Mutating a minibinder against EthD

The target was the ethyl tert-butyl ether degradation protein EthD from Hydrocarboniphaga effusa.

Target sequence: MTQASQFEIHMFMAVARVARGGRFPVGEHHPMLVLLRQHAGSDHDFDAAEIAVLRGGWTEIDFTKAGTLPPEAAEQTDEPFASCYAEALRDGSSLMVYDTIVEPKPAEKKAQSPEHPH

Starting binder sequence: MKKKKRYIFLLRFLYFMFDPKEKKIMDKFLEKLEASDDDEPDEEFQKKMGEFMKEIYEEARKQ

This is the structural model for those sequences.
């Protein structure tokens, strides 16, 4: 057992919109896995997950699932998972972002911002 | 070792979290991984993972 045994990693599935340009153009929506270091046995903290995503330069975050990684996760060597897991333990959070573009929810967007309404 | 076996932990964890429709999407993805070359570039595999994640998200947000 390591000193981190009182911690565990929580994983959140989300799609978010690029707010800070760089790897992707601003405005694209991308799927991601969010890894958070949390005290063992704690509830899944979506507010903390949202903060981590916002810090990464994303906005309009839509979470769909959350789960607790078992201790065996520390033994995995496959990339990019192993590096993201280690980063989350070291820094508190990590984002595993995929290149695929997802369409935003049209019903909510249509209700607020139809073409040429204002 | 097949890439499916190298990623078995993450896929099993996600599978456990999924509902029946999401599990069907995972099953199709696993078939795709079984057909892929073990020497497939990491970029192509990450593209497949991204499409899978998109399909899961789209199914999940219907609920």

Every structure and binding outcome here was computed, not measured.

1. The first design combined K2->T, L10->F and E40->M. In the binder's first helix, L10 lay against target M11, while K2 and the loop residue E40 had no lasting contacts. Predicted binding was about the same, so the starting binder remained the baseline. F10 rested on target F81 instead of M11, apparently trading one hydrophobic contact for another. T2 and M40 stayed clear of the interface.

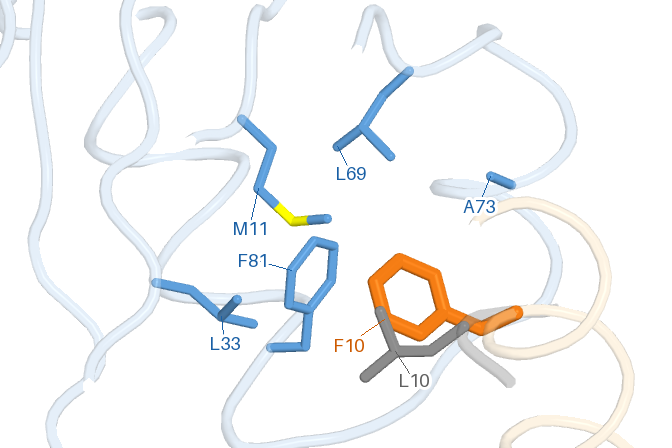
L10->F near target M11, L33 and F81, with the old side chain in gray, the new one in orange and target residues in blue. Only one of the repeated predictions is pictured each time, with dashes for its possible hydrogen bonds; the description keeps to bonds found in a majority of the models.

2. A60->I enlarged a small side chain in the binder's third helix that touched target T64. This design was predicted to bind more tightly and became the baseline. I60 reached both T64 and K65 on that target strand, and the branched side chain probably covered surface that alanine had left exposed. Binder L14 and M17 also settled against target M13, and binder R61 exchanged a hydrogen bond to the backbone of target E103 for a salt bridge with target D62.

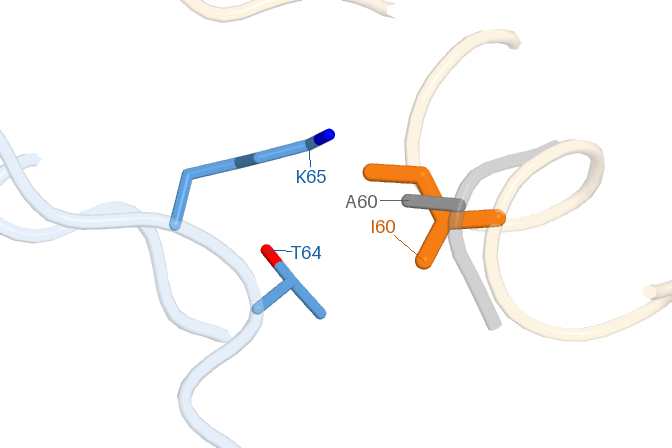
A60->I beside target T64 and K65.

3. Next came R6->K, E40->K and R61->K. Binder R6 leaned on target D78, and E40 was free. R61 paired with target D62, hydrogen-bonded to the F63 backbone and touched K105. The prediction hardly moved, and the baseline stayed. K6 still met D78, K40 found no partner, and K61 kept only the salt bridge, suggesting that arginine's extra contacts added little.

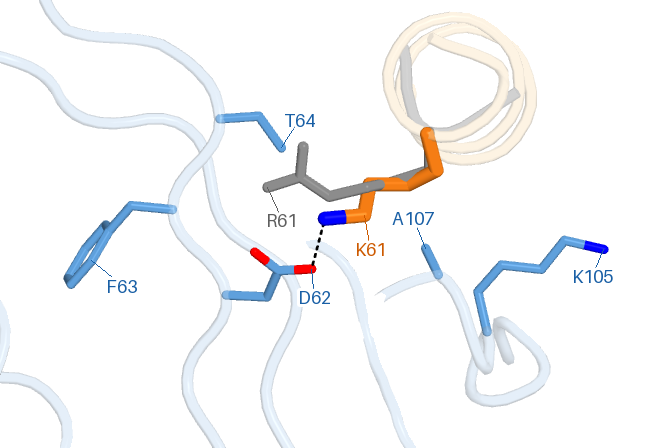
R61->K with target D62, F63 and K105.

4. This design carried F9->M, F13->L and R61->L. In the first helix, F9 covered target P70, E72, A73, Q76 and F81, while F13 covered M11 and the stretch from G67 to P70. R61 held the salt bridge to target D62. Binding was predicted to be similar, and the mutations were dropped. M9 kept only Q76 and L61 only K105, but L13 shifted onto P70, A73, Q76 and F81. Leucine may have compensated by occupying much of the surface F9 had vacated.

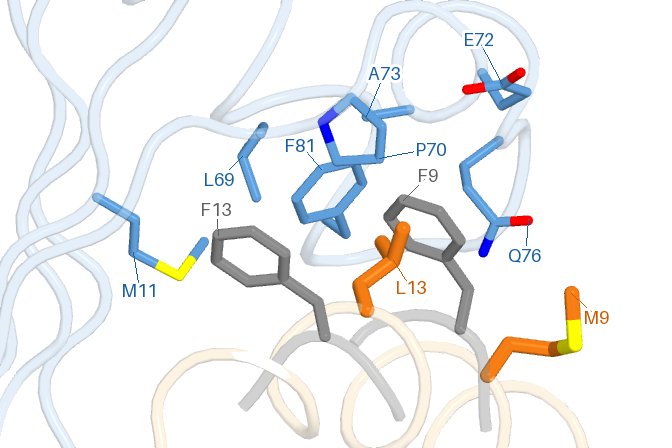
F13->L and F9->M among target M11, P70, A73, Q76 and F81.

5. L10->F was joined by Q46->E and I60->A. In the baseline, L10 touched target M11, L33 and F81, Q46 in the third helix touched P80, and I60 spanned T64 and K65. The design was predicted to bind far more weakly and was discarded. F10 contacted L33, F81 and M96, E46 only grazed Y98, and A60 lost K65. Binder F9 also came away from target P70, E72 and A73. Undoing the isoleucine probably contributed, and a new negative charge near the target's acidic D78 and E79 may have added to the cost.

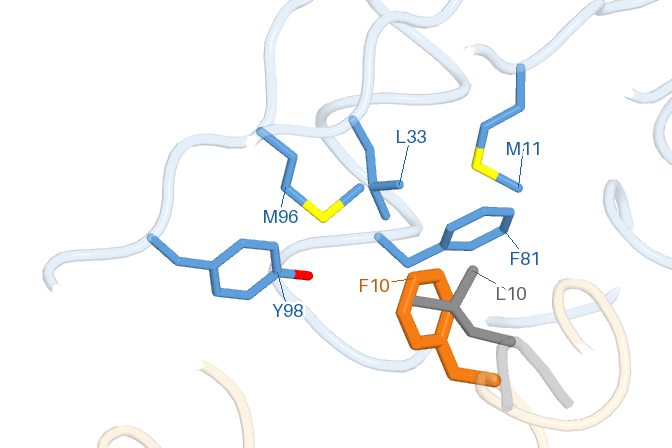
L10->F with target M11, L33, F81 and M96.

6. The mutations here were E22->D, E51->K and Y57->L. E22, in the binder's second helix, formed a salt bridge with target K65. In the third helix, E51 made a backbone hydrogen bond to target T100, and Y57 lay across V15, D62, T64 and V102, hydrogen-bonding to D62. Much weaker binding was predicted, leaving the baseline in place. D22 and K51 scarcely reached their old partners, and L57 retained just V15 and V102. Aspartate may have been too short for the salt bridge, though the loss could not be assigned to one mutation.

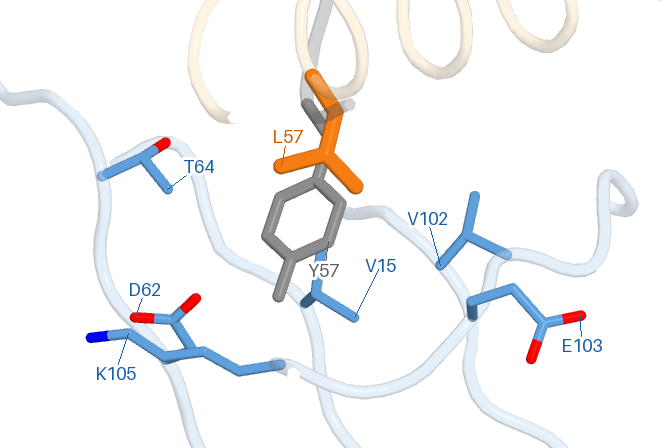
Y57->L facing target V15, D62, T64 and V102.

7. Y57->V, on its own, replaced the ring that contacted target V15, D62, T64 and V102. It was predicted to bind about as tightly as the baseline and was not kept. V57 touched only target V15, while binder I56 picked up M13 and binder R61 bonded to the E103 backbone. For all its contacts, the tyrosine appeared replaceable, which cast more suspicion on the mutations at 22 and 51 in the previous design.

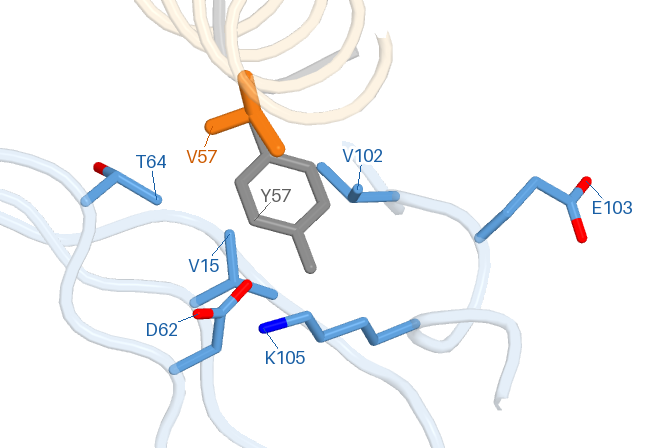
Y57->V near target V15, D62, T64 and V102.

8. L14->R, K54->M and I56->V were tried together. Binder L14 sat on target M13, which I56 only brushed, and K54 lay along target T100 and V102. This combination was predicted to bind far more weakly and was set aside. The model could not place the binder reliably, so there were no new contacts to interpret. A charged arginine against the hydrophobic M13 was a plausible cause, but was not tested alone.

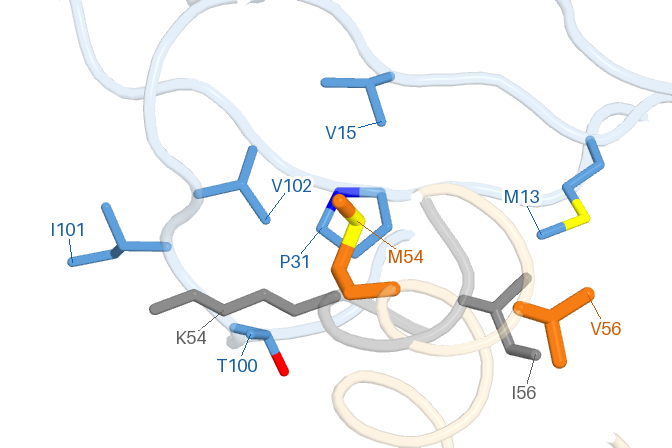
K54->M and I56->V with target M13, T100 and V102.

9. This design introduced R6->E, D19->Y and E51->M. R6 rested on target D78, the binder's loop residue D19 grazed target K65, and the E51 backbone bonded to target T100. Predicted binding fell sharply, so the baseline stood. M51 preserved the backbone bond, Y19 had no stable partner, and E6 remained against D78. Repulsion between those acids may have unsettled the first helix, where F9 lost target P70 and E72, and L10 lost target M11.

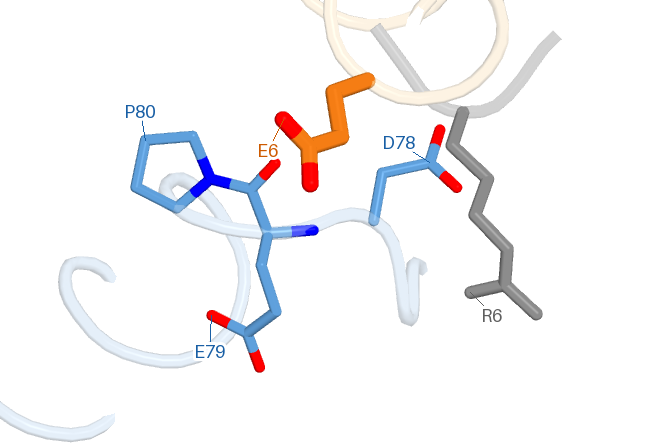
R6->E near target D78, E79 and P80, with the old binder overlaid on the new pose.

10. R6->S came with Q46->M and M53->I. R6 touched target D78 and Q46 touched P80, while M53, in the third helix, nestled among target M13, P31, L33 and Y98. The result was predicted to bind more weakly and was not adopted. S6 hydrogen-bonded to Q76 and D78, M46 added Y98, and I53 kept methionine's partners. However, binder F9 lost target A73 and F81, and binder L10 lost target M11. The new polar bonds perhaps failed to repay that hydrophobic packing.

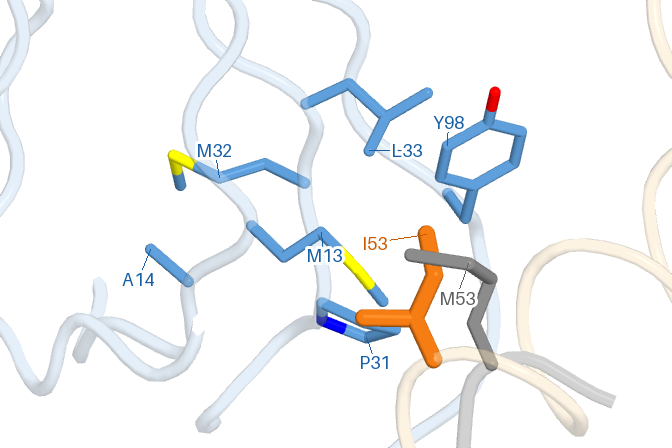
M53->I among target M13, P31, L33 and Y98.

11. Q46->F, E51->D and E58->N all altered the third helix. Q46 contacted target P80, E51 bonded to target T100 through its backbone, and E58 had no regular partner. No clear change in binding was predicted, and the baseline was retained. F46 spread over P80, M96 and Y98, D51 added a hydrogen bond to T100, and N58 brushed V102 and E103. The contacts did not explain why this richer interface brought no gain.

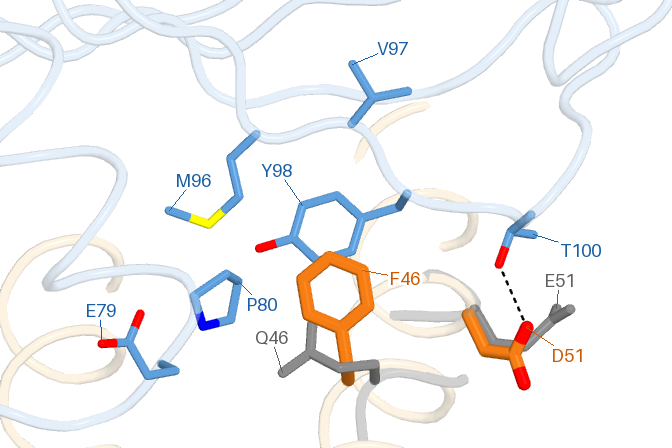
Q46->F and E51->D with target P80, M96, Y98 and T100.

12. F9->L and L10->F were combined with M49->L. Binder F9 covered target P70, E72, A73, Q76 and F81, L10 touched M11, L33 and F81, and M49 lay on Y98. Weaker binding was predicted, and none of these was carried forward. L49 kept Y98, but L9 hardly reached Q76 and F10 held only F81. Binder F13 slid toward target A73 and off M11, G67 and T68, so poorer seating of the first helix was a likely reason.

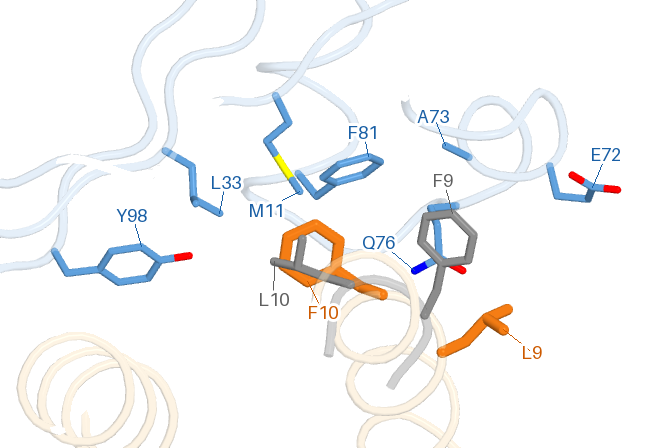
L10->F and F9->L near target M11, L33, Q76 and F81.

13. The next design had F18->L, L30->I and D38->P. Only F18, in the loop after the first helix, contacted the target, at M13. L30 was in the second helix and D38 in the loop beyond it. This binder was predicted to bind more tightly and took over as the baseline. L18 merely grazed target K65, and I30 and P38 made no lasting contact, so the interface offered no explanation. Proline might have stiffened the binder's loop, but its effect was not isolated.

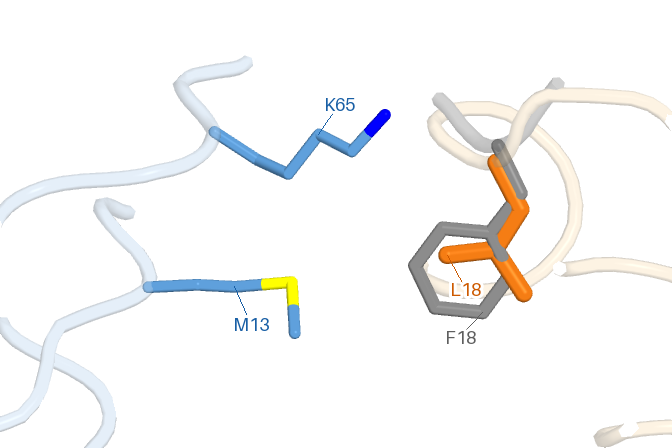
F18->L near target M13 and K65.

14. F13->L was now tested alone, replacing the ring that lay on target M11, G67, T68, L69 and P70. It was predicted to bind more weakly, so phenylalanine stayed. L13 touched L69, P70 and F81 but gave up the rest. Binder F9 lost target L69 and P70, and binder M17 lost its backbone hydrogen bond to target K65. The broad ring probably suited the flat surface around G67. Leucine had been tolerated in design 4, perhaps because the accompanying F9->M left it room to shift.

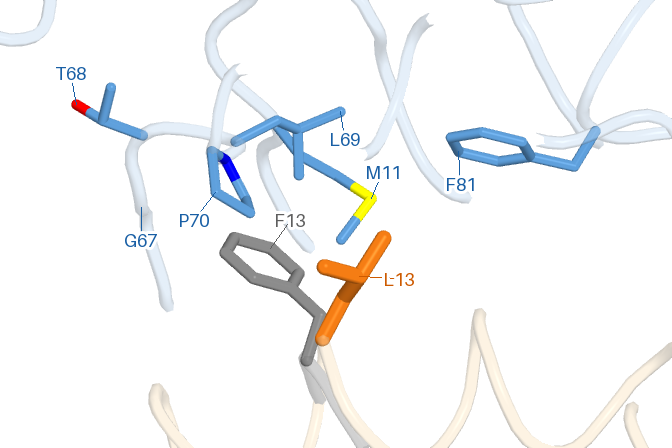
F13->L against target M11, G67, T68, L69, P70 and F81.

15. R6->K, Y7->R and L14->I all fell in the first helix. R6 touched target D78, Y7 hydrogen-bonded to the backbone of target E79, and L14 lay on target M13. Tighter binding was predicted, making this the new baseline. K6 ran along Q76, T77 and D78, R7 and binder K3 formed salt bridges with D78, and I14 reached both M11 and M13. Better charge pairing and wider hydrophobic contact could each have helped, even though binder D42 now sat near the like-charged D78.

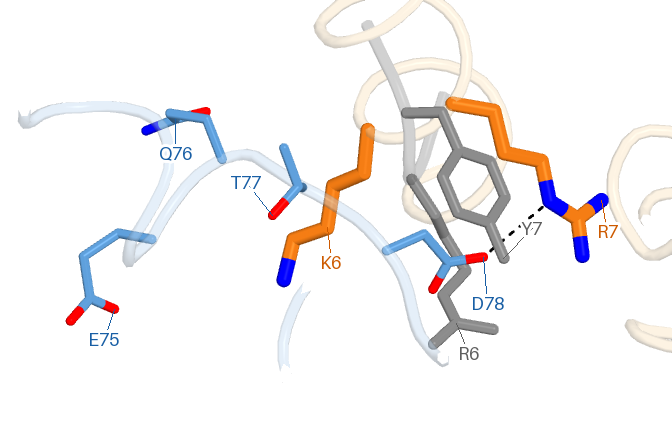
R6->K and Y7->R beside target Q76, T77 and D78, with the old binder overlaid on the new pose.

16. L10->G, D19->Y and Y57->M followed. Binder L10 touched target F81, D19 brushed K65, and Y57 spanned V15, D62, T64 and V102. The design was predicted to bind much more weakly and was dropped. The binder shifted, with G10 only skimming target Q76, Y19 skimming K65, and M57 settling on M13, A14, V15, P31 and T64. Binder K3 lost its salt bridge to target D78. Glycine removes a packing side chain and tends to destabilize helices, making it a reasonable suspect.

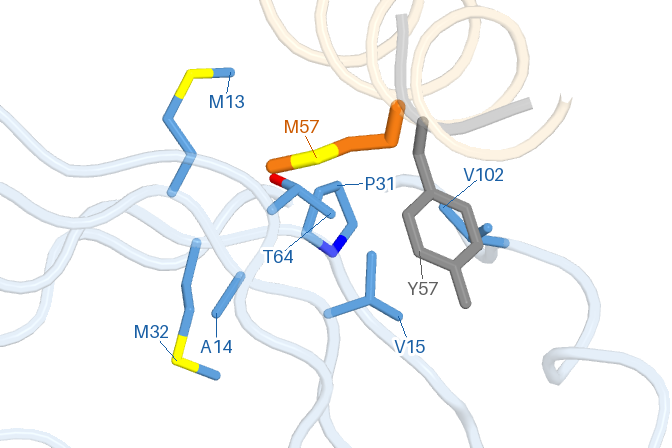
Y57->M among target M13, A14, V15, P31 and T64.

17. K3->R and K6->R were made alongside E22->L. Binder K3 paired with target D78, K6 lay along Q76 to D78, and E22 paired with target K65. Predicted binding was far weaker, and the baseline held. R6 kept its neighbors and bonded to the target E75 backbone, but R3 and L22 barely met their former partners. Binder M17 also lost its backbone bond to K65. Losing both salt bridges was the likeliest cause.

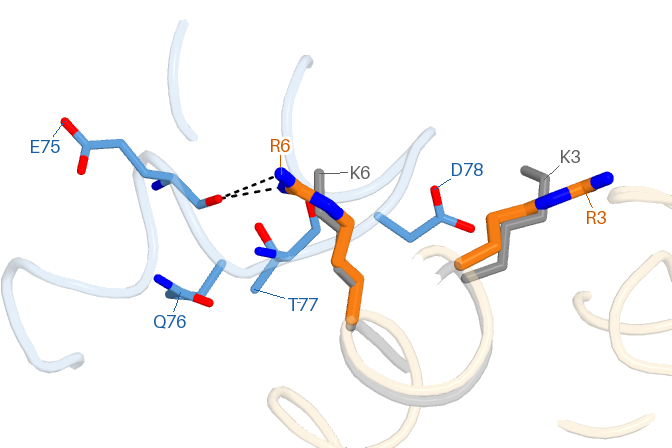
K6->R and K3->R near target E75, Q76, T77 and D78.

The best binder was design 15, predicted to bind far more tightly than the start. It carried R6->K, Y7->R, L14->I, F18->L, L30->I, D38->P and A60->I, and its modeled interface was confident.

Final binder sequence: MKKKKKRIFLLRFIYFMLDPKEKKIMDKFIEKLEASDPDEPDEEFQKKMGEFMKEIYEEIRKQ

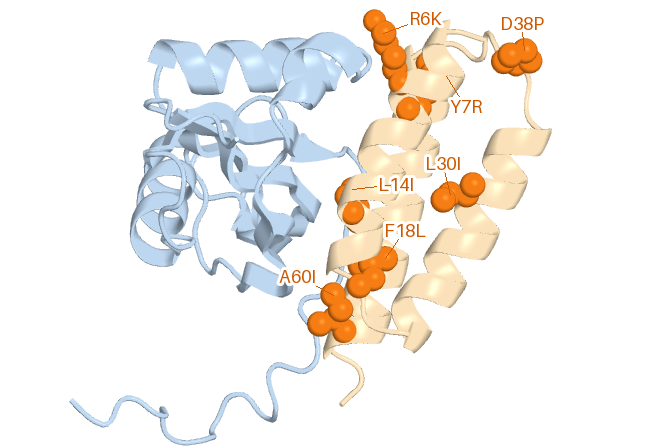
The final complex, with the target in pale blue, the binder in pale orange and side chains that differ from the start as orange spheres.

The predictions favored a hydrophobic face on the binder's first helix: phenylalanines at 9 and 13 over the target surface from G67 to T77, leucine at 10 against target F81, and isoleucine at 14 and methionine at 17 around target M13. In the third helix, M53 sat among target M13, P31, L33 and Y98, and isoleucine at 60 covered target T64 and K65. That isoleucine and F13 had the most direct support, from single mutations, while positions 57 and 61 tolerated smaller side chains.

Around this core, the predictions favored positive side chains at binder positions 3, 6 and 7 near target D78, and glutamate at 22 to reach target K65. They argued against shrinking F13 alone and, less certainly because the mutations came in groups, against an acid at 6, glycine at 10, arginine at 14, tyrosine at 19 or any loss of the salt bridge to target K65.